Client: How can a small helical binder grip a surface of strands and loops where charged, polar and greasy side chains lie close together?

Consultant: It has to make up for the water it displaces from polar groups while covering the nonpolar ones. Every structure and binding effect we discuss is a computational prediction, with no measurement behind it.

Client: The target is a FimD/PapC C-terminal domain-containing protein from Klebsiella pneumoniae, possibly just one domain of it: KLESLPVRANYAGNIGRRALIQLEMPGDKPVPYGSTVTIKNSANTQANIVSDEGMVYLSGLQDSGELLVLWGQRQDQRCNATYQLLPTQGSLTTSKAICR

The starting minibinder, our first parent, is: DKRIVRLMKRLLKKLIKEFAKLLKKEEVPEDQQKKAISEISDDLNQLIDKAEKAKSSKELLRTYKNFLLTAKGHTNDVMNMVAKHKAALAAAQ

Predicted structure:
Amino acid sequence: KLESLPVRANYAGNIGRRALIQLEMPGDKPVPYGSTVTIKNSANTQANIVSDEGMVYLSGLQDSGELLVLWGQRQDQRCNATYQLLPTQGSLTTSKAICR
Amino acid sequence: DKRIVRLMKRLLKKLIKEFAKLLKKEEVPEDQQKKAISEISDDLNQLIDKAEKAKSSKELLRTYKNFLLTAKGHTNDVMNMVAKHKAALAAAQ
């Protein structure tokens, strides 16, 4: 039996954890500056923009989850990343994720 | 080095002032105002502390870039909070 999914909350945009995530593609290449990041299966539709060195700020995160990263419309201009946040070590968590 | 840390402290102070003014003006519930201000203060002070302890110019500049990125993220979070509050008020009519 599958458990029921939680009801999406339209006003819950900042519920969850906050993190600076460094996104890298295989070969130690950072995700391009200006890429958009979407949190998969999140009610939050806010797009977040990748900055220098593949770094992106994200809020409304669970302890782990998936990200979709796009820098164009082509299939080779996107990647998927899985993030994992350590237990509370402070208000803002820093993490690395490989984007494939 | 020391000048970047002073700049970060001034930016935090200014940002908190502007967010507090905006959230009050837009009549966002007080508990949400306090939560937003607390989160930006905690996150940005954490980065200021990291900058004060930086052991190289490279580490200091990286920390400053992360500070600016985090400040931008909080700005977007606050703007979304205001927009959602305005939408909720309009729907109550």

What does the mutation E39->A do?

Consultant: The binder's E39, on helix 2, packs against the target's R18 and forms a salt bridge with it. Predicted affinity falls sharply with alanine, and no reliable binding mode emerges. Losing both charge and reach probably leaves R18 poorly matched.

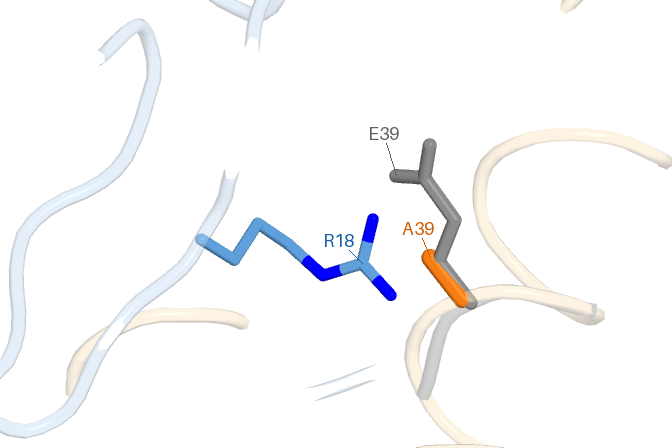
E39->A is overlaid on the parent's pose, with the old side chain gray, the new one orange and target R18 blue. Dashes in these pictures mark polar contacts in a single prediction; a bond that most other predictions lack is treated as absent in the text.

Client: What about N80->L, on helix 3?

Consultant: The asparagine hydrogen-bonds to the target's Q46. The mutation is computed to be favorable, so this design becomes the parent. Leucine only grazes that glutamine, while the binder's own Q46 gains packing against target G90 and L92. The benefit may be indirect, or reflect leucine's preference for helices.

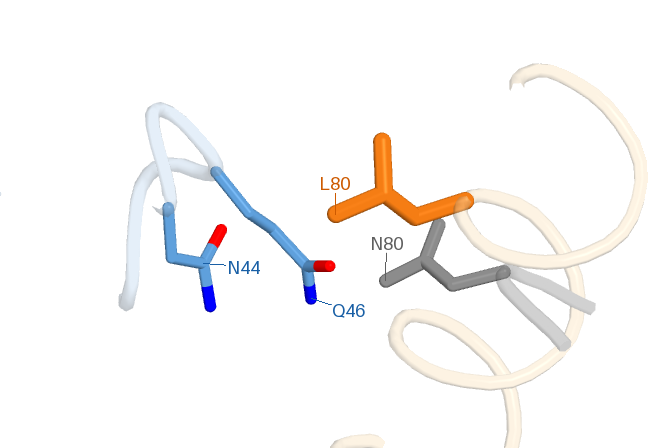
N80->L is shown with target N44 and Q46.

Client: And E39->L?

Consultant: This replaces the glutamate paired with target R18. Predicted affinity falls steeply, leaving the binder's placement uncertain. Leucine offers more packing surface than alanine, but apparently that cannot stand in for the charge.

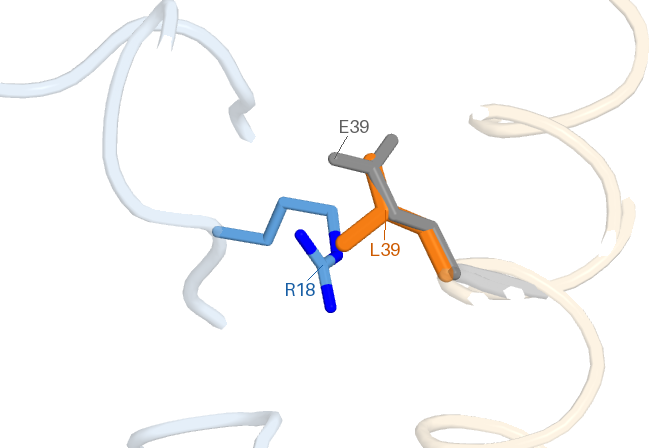
E39->L is overlaid on the parent's pose beside target R18.

Client: How does D43->I fare?

Consultant: D43, on helix 2, forms a salt bridge with target R18, hydrogen-bonds to S91 and rests against L92. Isoleucine is computed to be strongly unfavorable. It packs against S91 and L92, but the binder shifts, its D77 pairs with R18, and its D42 and Q46 lose hydrogen bonds to S91. The aspartate likely holds this polar network in register.

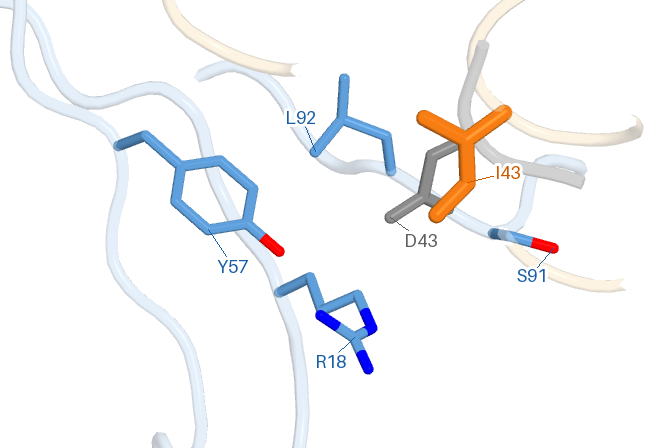
D43->I is shown with target R18, Y57, S91 and L92.

Client: What happens with L80->H?

Consultant: The parent's leucine just brushes target Q46. With histidine, predicted affinity falls a long way and the complex has no dependable arrangement. So light a contact doesn't explain this, especially as polar asparagine is tolerated here.

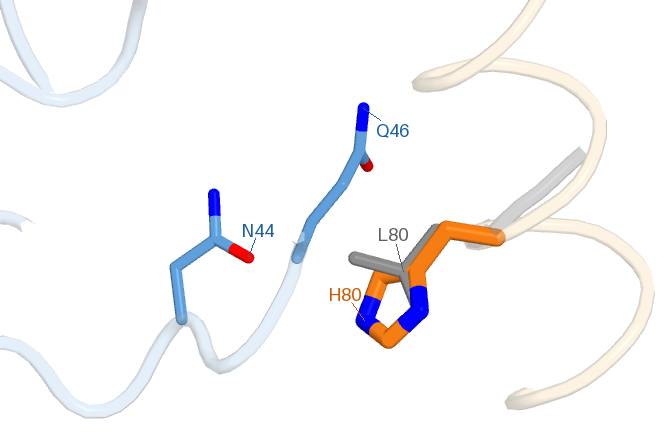
L80->H is overlaid on the parent's pose near target N44 and Q46.

Client: Suppose we make N66->R.

Consultant: N66, on helix 3, lies against target L20. The mutation is computed to be highly unfavorable, with no trustworthy docked structure. A long, charged side chain probably fits badly against that nonpolar surface.

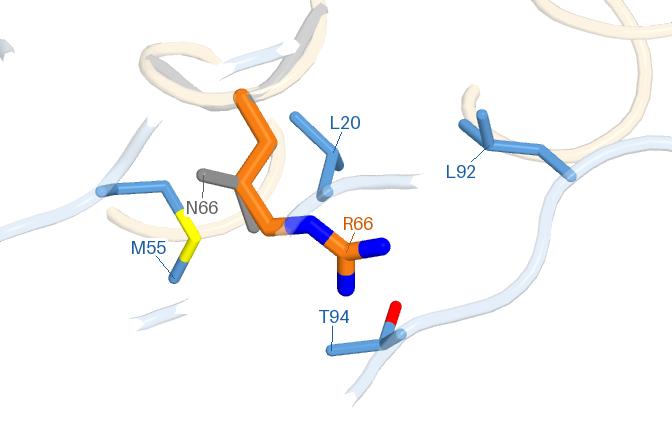
N66->R is overlaid on the parent's pose with target L20, M55, L92 and T94.

Client: And L47->N?

Consultant: L47 reaches from helix 2 to the target's L92. There is a large fall in predicted affinity, and the binder finds no convincing position. Asparagine presumably spoils the hydrophobic pairing of the leucines.

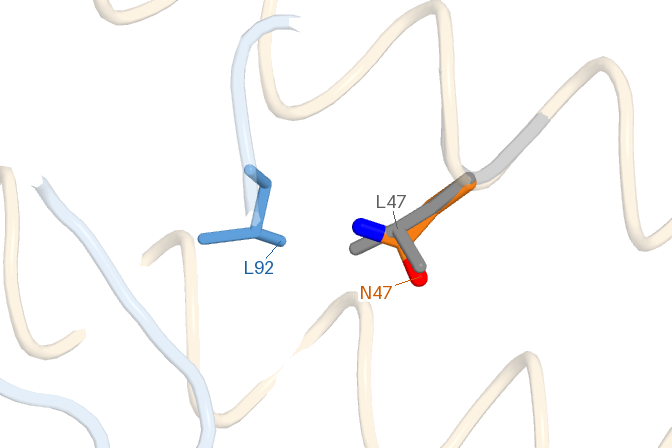
L47->N is overlaid on the parent's pose next to target L92.

Client: What does L69->Q do?

Consultant: L69, on helix 3, nestles among target L20, S51, M55 and V56. Glutamine is computed to be very unfavorable, and the binding mode becomes uncertain. Burying an amide in this mostly greasy patch would likely cost it its water with little in return.

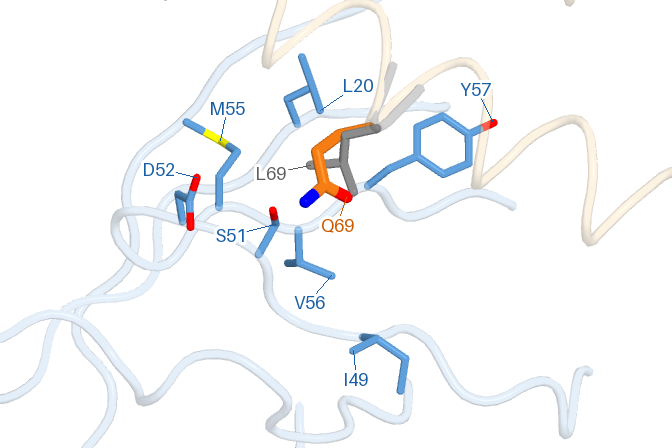
L69->Q is overlaid on the parent's pose amid target L20, S51, M55, V56 and their neighbors.

Client: How about Q46->N in the binder?

Consultant: That helix 2 glutamine hydrogen-bonds to target S91, including its backbone, and to the backbone of L92, while packing against G90 and L92. Predicted affinity falls markedly. Asparagine makes no lasting contact, the binder moves, and its D42 and D43 lose their hydrogen bonds to S91. The same amide on a shorter stalk seems unable to reach the loop.

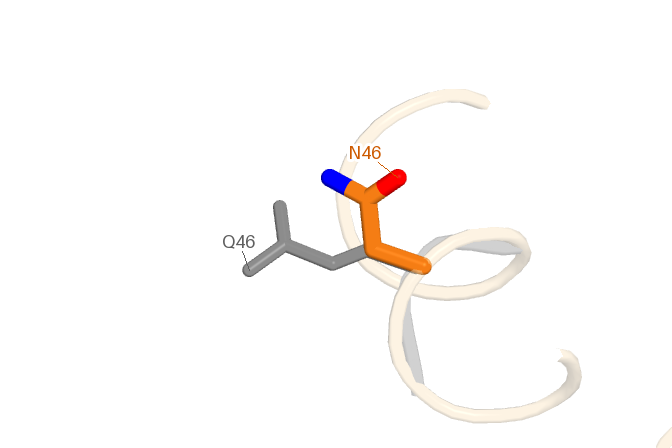
Binder Q46->N is shown with the parent overlaid on the new pose and no target residue near enough to draw.

Client: What comes of K35->E?

Consultant: K35, on helix 2, skims target G13. Predicted affinity is essentially unchanged, so the parent stays. Glutamate lightly touches target N10, and binder M81 gains contact with target A12. This position seems too peripheral for its charge to matter much.

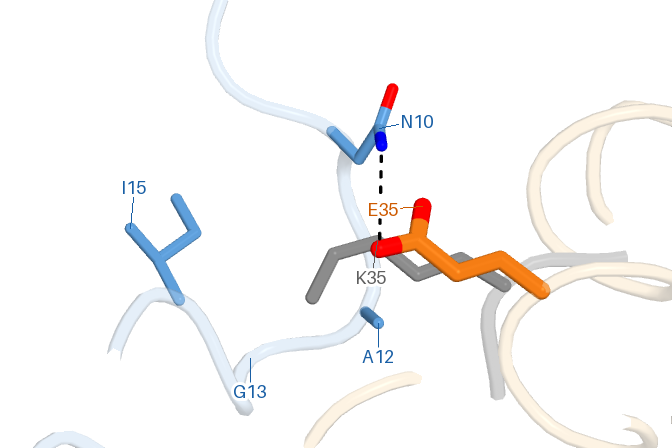
K35->E is shown with target N10, A12, G13 and I15.

Client: And D43->K?

Consultant: This replaces the aspartate linking target R18, S91 and L92. The mutation is computed to be severely unfavorable, yielding no credible complex. Like isoleucine, lysine lacks the carboxylate, and it probably repels R18 as well.

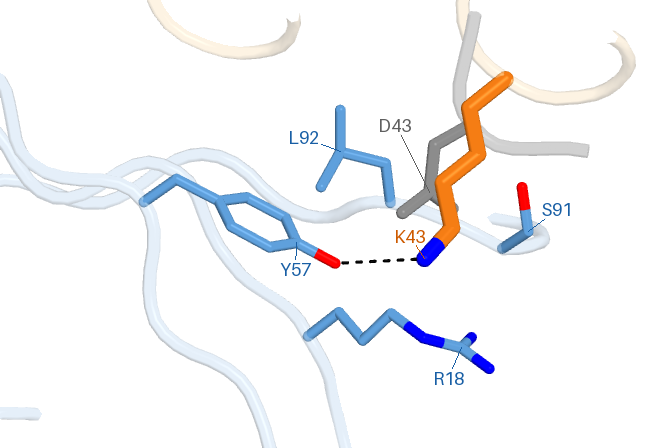
D43->K is shown with target R18, Y57, S91 and L92.

Client: What does E39->A do now that the parent carries L80?

Consultant: E39 still packs and pairs with target R18. Predicted affinity again falls sharply, with no reliable placement. The leucine evidently cannot make up for the missing salt bridge.

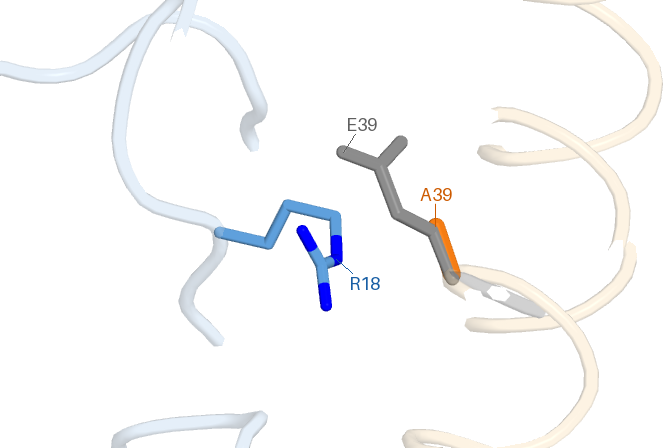
E39->A is overlaid on the L80 parent's pose beside target R18.

Client: What about K84->R?

Consultant: K84, on helix 3, has no persistent contact with the target. The mutation is computed to be about neutral and isn't kept. Arginine grazes target A12 and A43, and binder K35 gains a hydrogen bond to the backbone of target N14. Such edge contacts apparently add little.

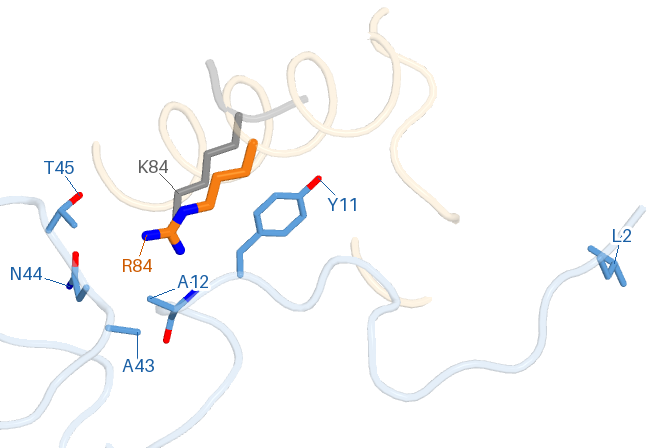
K84->R is shown with nearby target residues, including Y11, A12, A43 and N44.

Client: And H74->W?

Consultant: H74, on helix 3, leans on target Y57. Predicted affinity holds roughly steady, and the parent keeps histidine. Tryptophan packs against target I15 and R18 instead, and binder D77 gains contact with I15, but binder D42 loses its hydrogen bond to S91. Gains and losses may cancel.

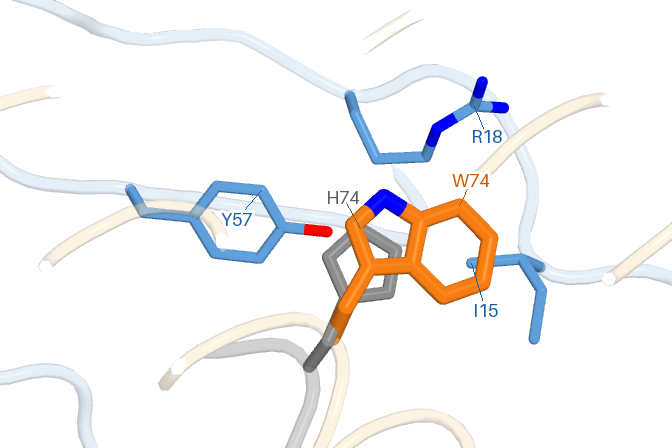
H74->W is shown with target I15, R18 and Y57.

Client: How does E39->M turn out?

Consultant: Here methionine replaces the acidic partner of target R18. It is computed to be strongly unfavorable, and the docking is unresolved. Methionine has length and flexibility, so together with alanine and leucine it points to the carboxylate as what matters.

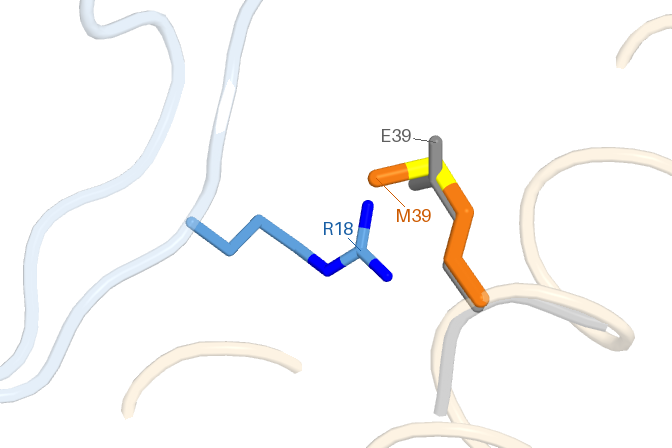
E39->M is overlaid on the parent's pose beside target R18.

Client: What of T70->N?

Consultant: T70, on helix 3, sits against target Y57. Predicted affinity falls heavily, with no well-defined complex. Threonine's methyl group may suit the aromatic ring better than an amide does.

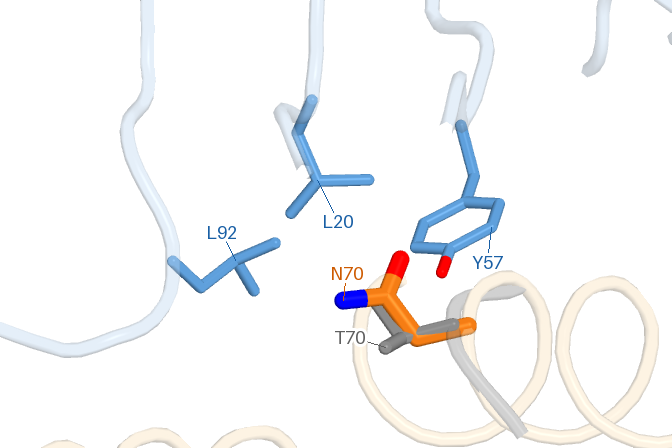
T70->N is overlaid on the parent's pose with target L20, Y57 and L92.

Client: And N66->L?

Consultant: The asparagine rests on target L20. Predicted affinity rises, and this design becomes the parent. Leucine covers both L20 and M55, probably extending the hydrophobic patch around binder L69 in a way that arginine cannot. Elsewhere, binder D31 pairs with target R8, K35 hydrogen-bonds to the N14 backbone and K84 packs against Y11, though binder Q46 loses contact with G90.

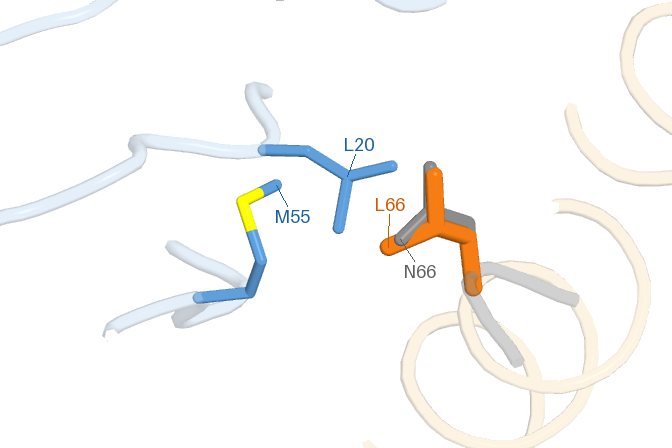
N66->L is shown with target L20 and M55.

Client: What does the binder's Q46->R do?

Consultant: In this parent, the glutamine hydrogen-bonds to target S91 and L92 and packs against L92. Arginine is computed to be unfavorable. It only skims G90 and S91. Binder H74 and D77 gain contacts with R18, and L69 with Y57, but D43 stops packing against R18, and D42 and K35 lose hydrogen bonds. As asparagine also suggests, the loop seems to need an amide at glutamine's reach.

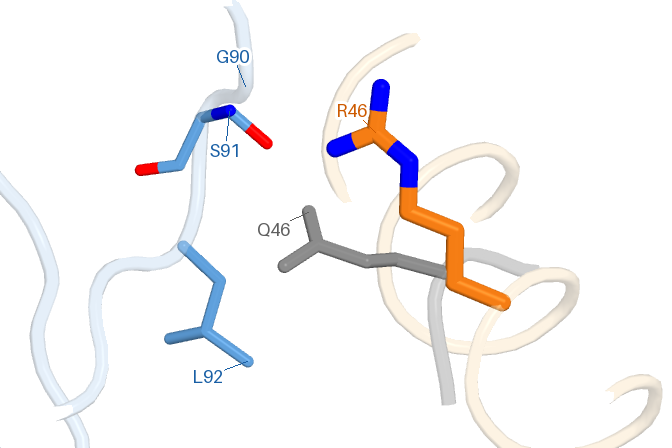
Binder Q46->R is shown with target G90, S91 and L92.

Client: Which design is best overall?

Consultant: The one carrying N80->L + N66->L. Its predicted affinity is far above that of the start, and its interface is modelled with confidence: DKRIVRLMKRLLKKLIKEFAKLLKKEEVPEDQQKKAISEISDDLNQLIDKAEKAKSSKELLRTYKLFLLTAKGHTNDVMLMVAKHKAALAAAQ

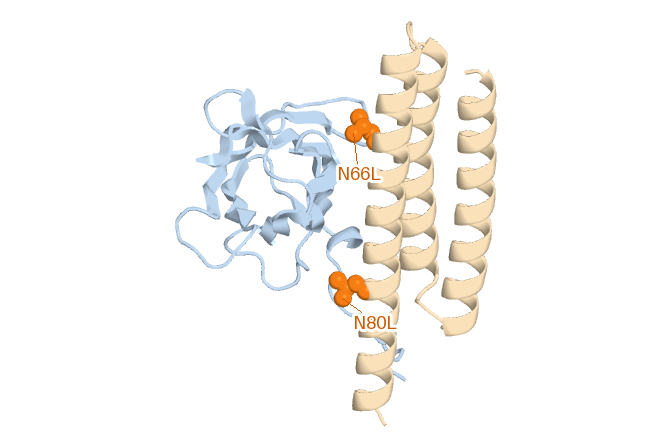
The final complex has the target in pale blue, the binder in pale orange and the mutated side chains as orange spheres.

Client: So what does this target want from a binder?

Consultant: On helix 2, the predictions favor acidic E39 and D43 facing target R18, glutamine at 46 reaching the S91 and L92 backbone, and leucine at 47 against L92. On helix 3, they favor leucines at 66 and 69 over target L20 and M55, and threonine at 70 against Y57. Leucine is also preferred at 80, for less clear reasons, while 35, 74 and 84 tolerate the substitutions tried.

The predictions argue against removing either acid, shortening or charging the glutamine at 46, putting amides at 47, 69 or 70, and placing arginine at 66 or histidine at 80.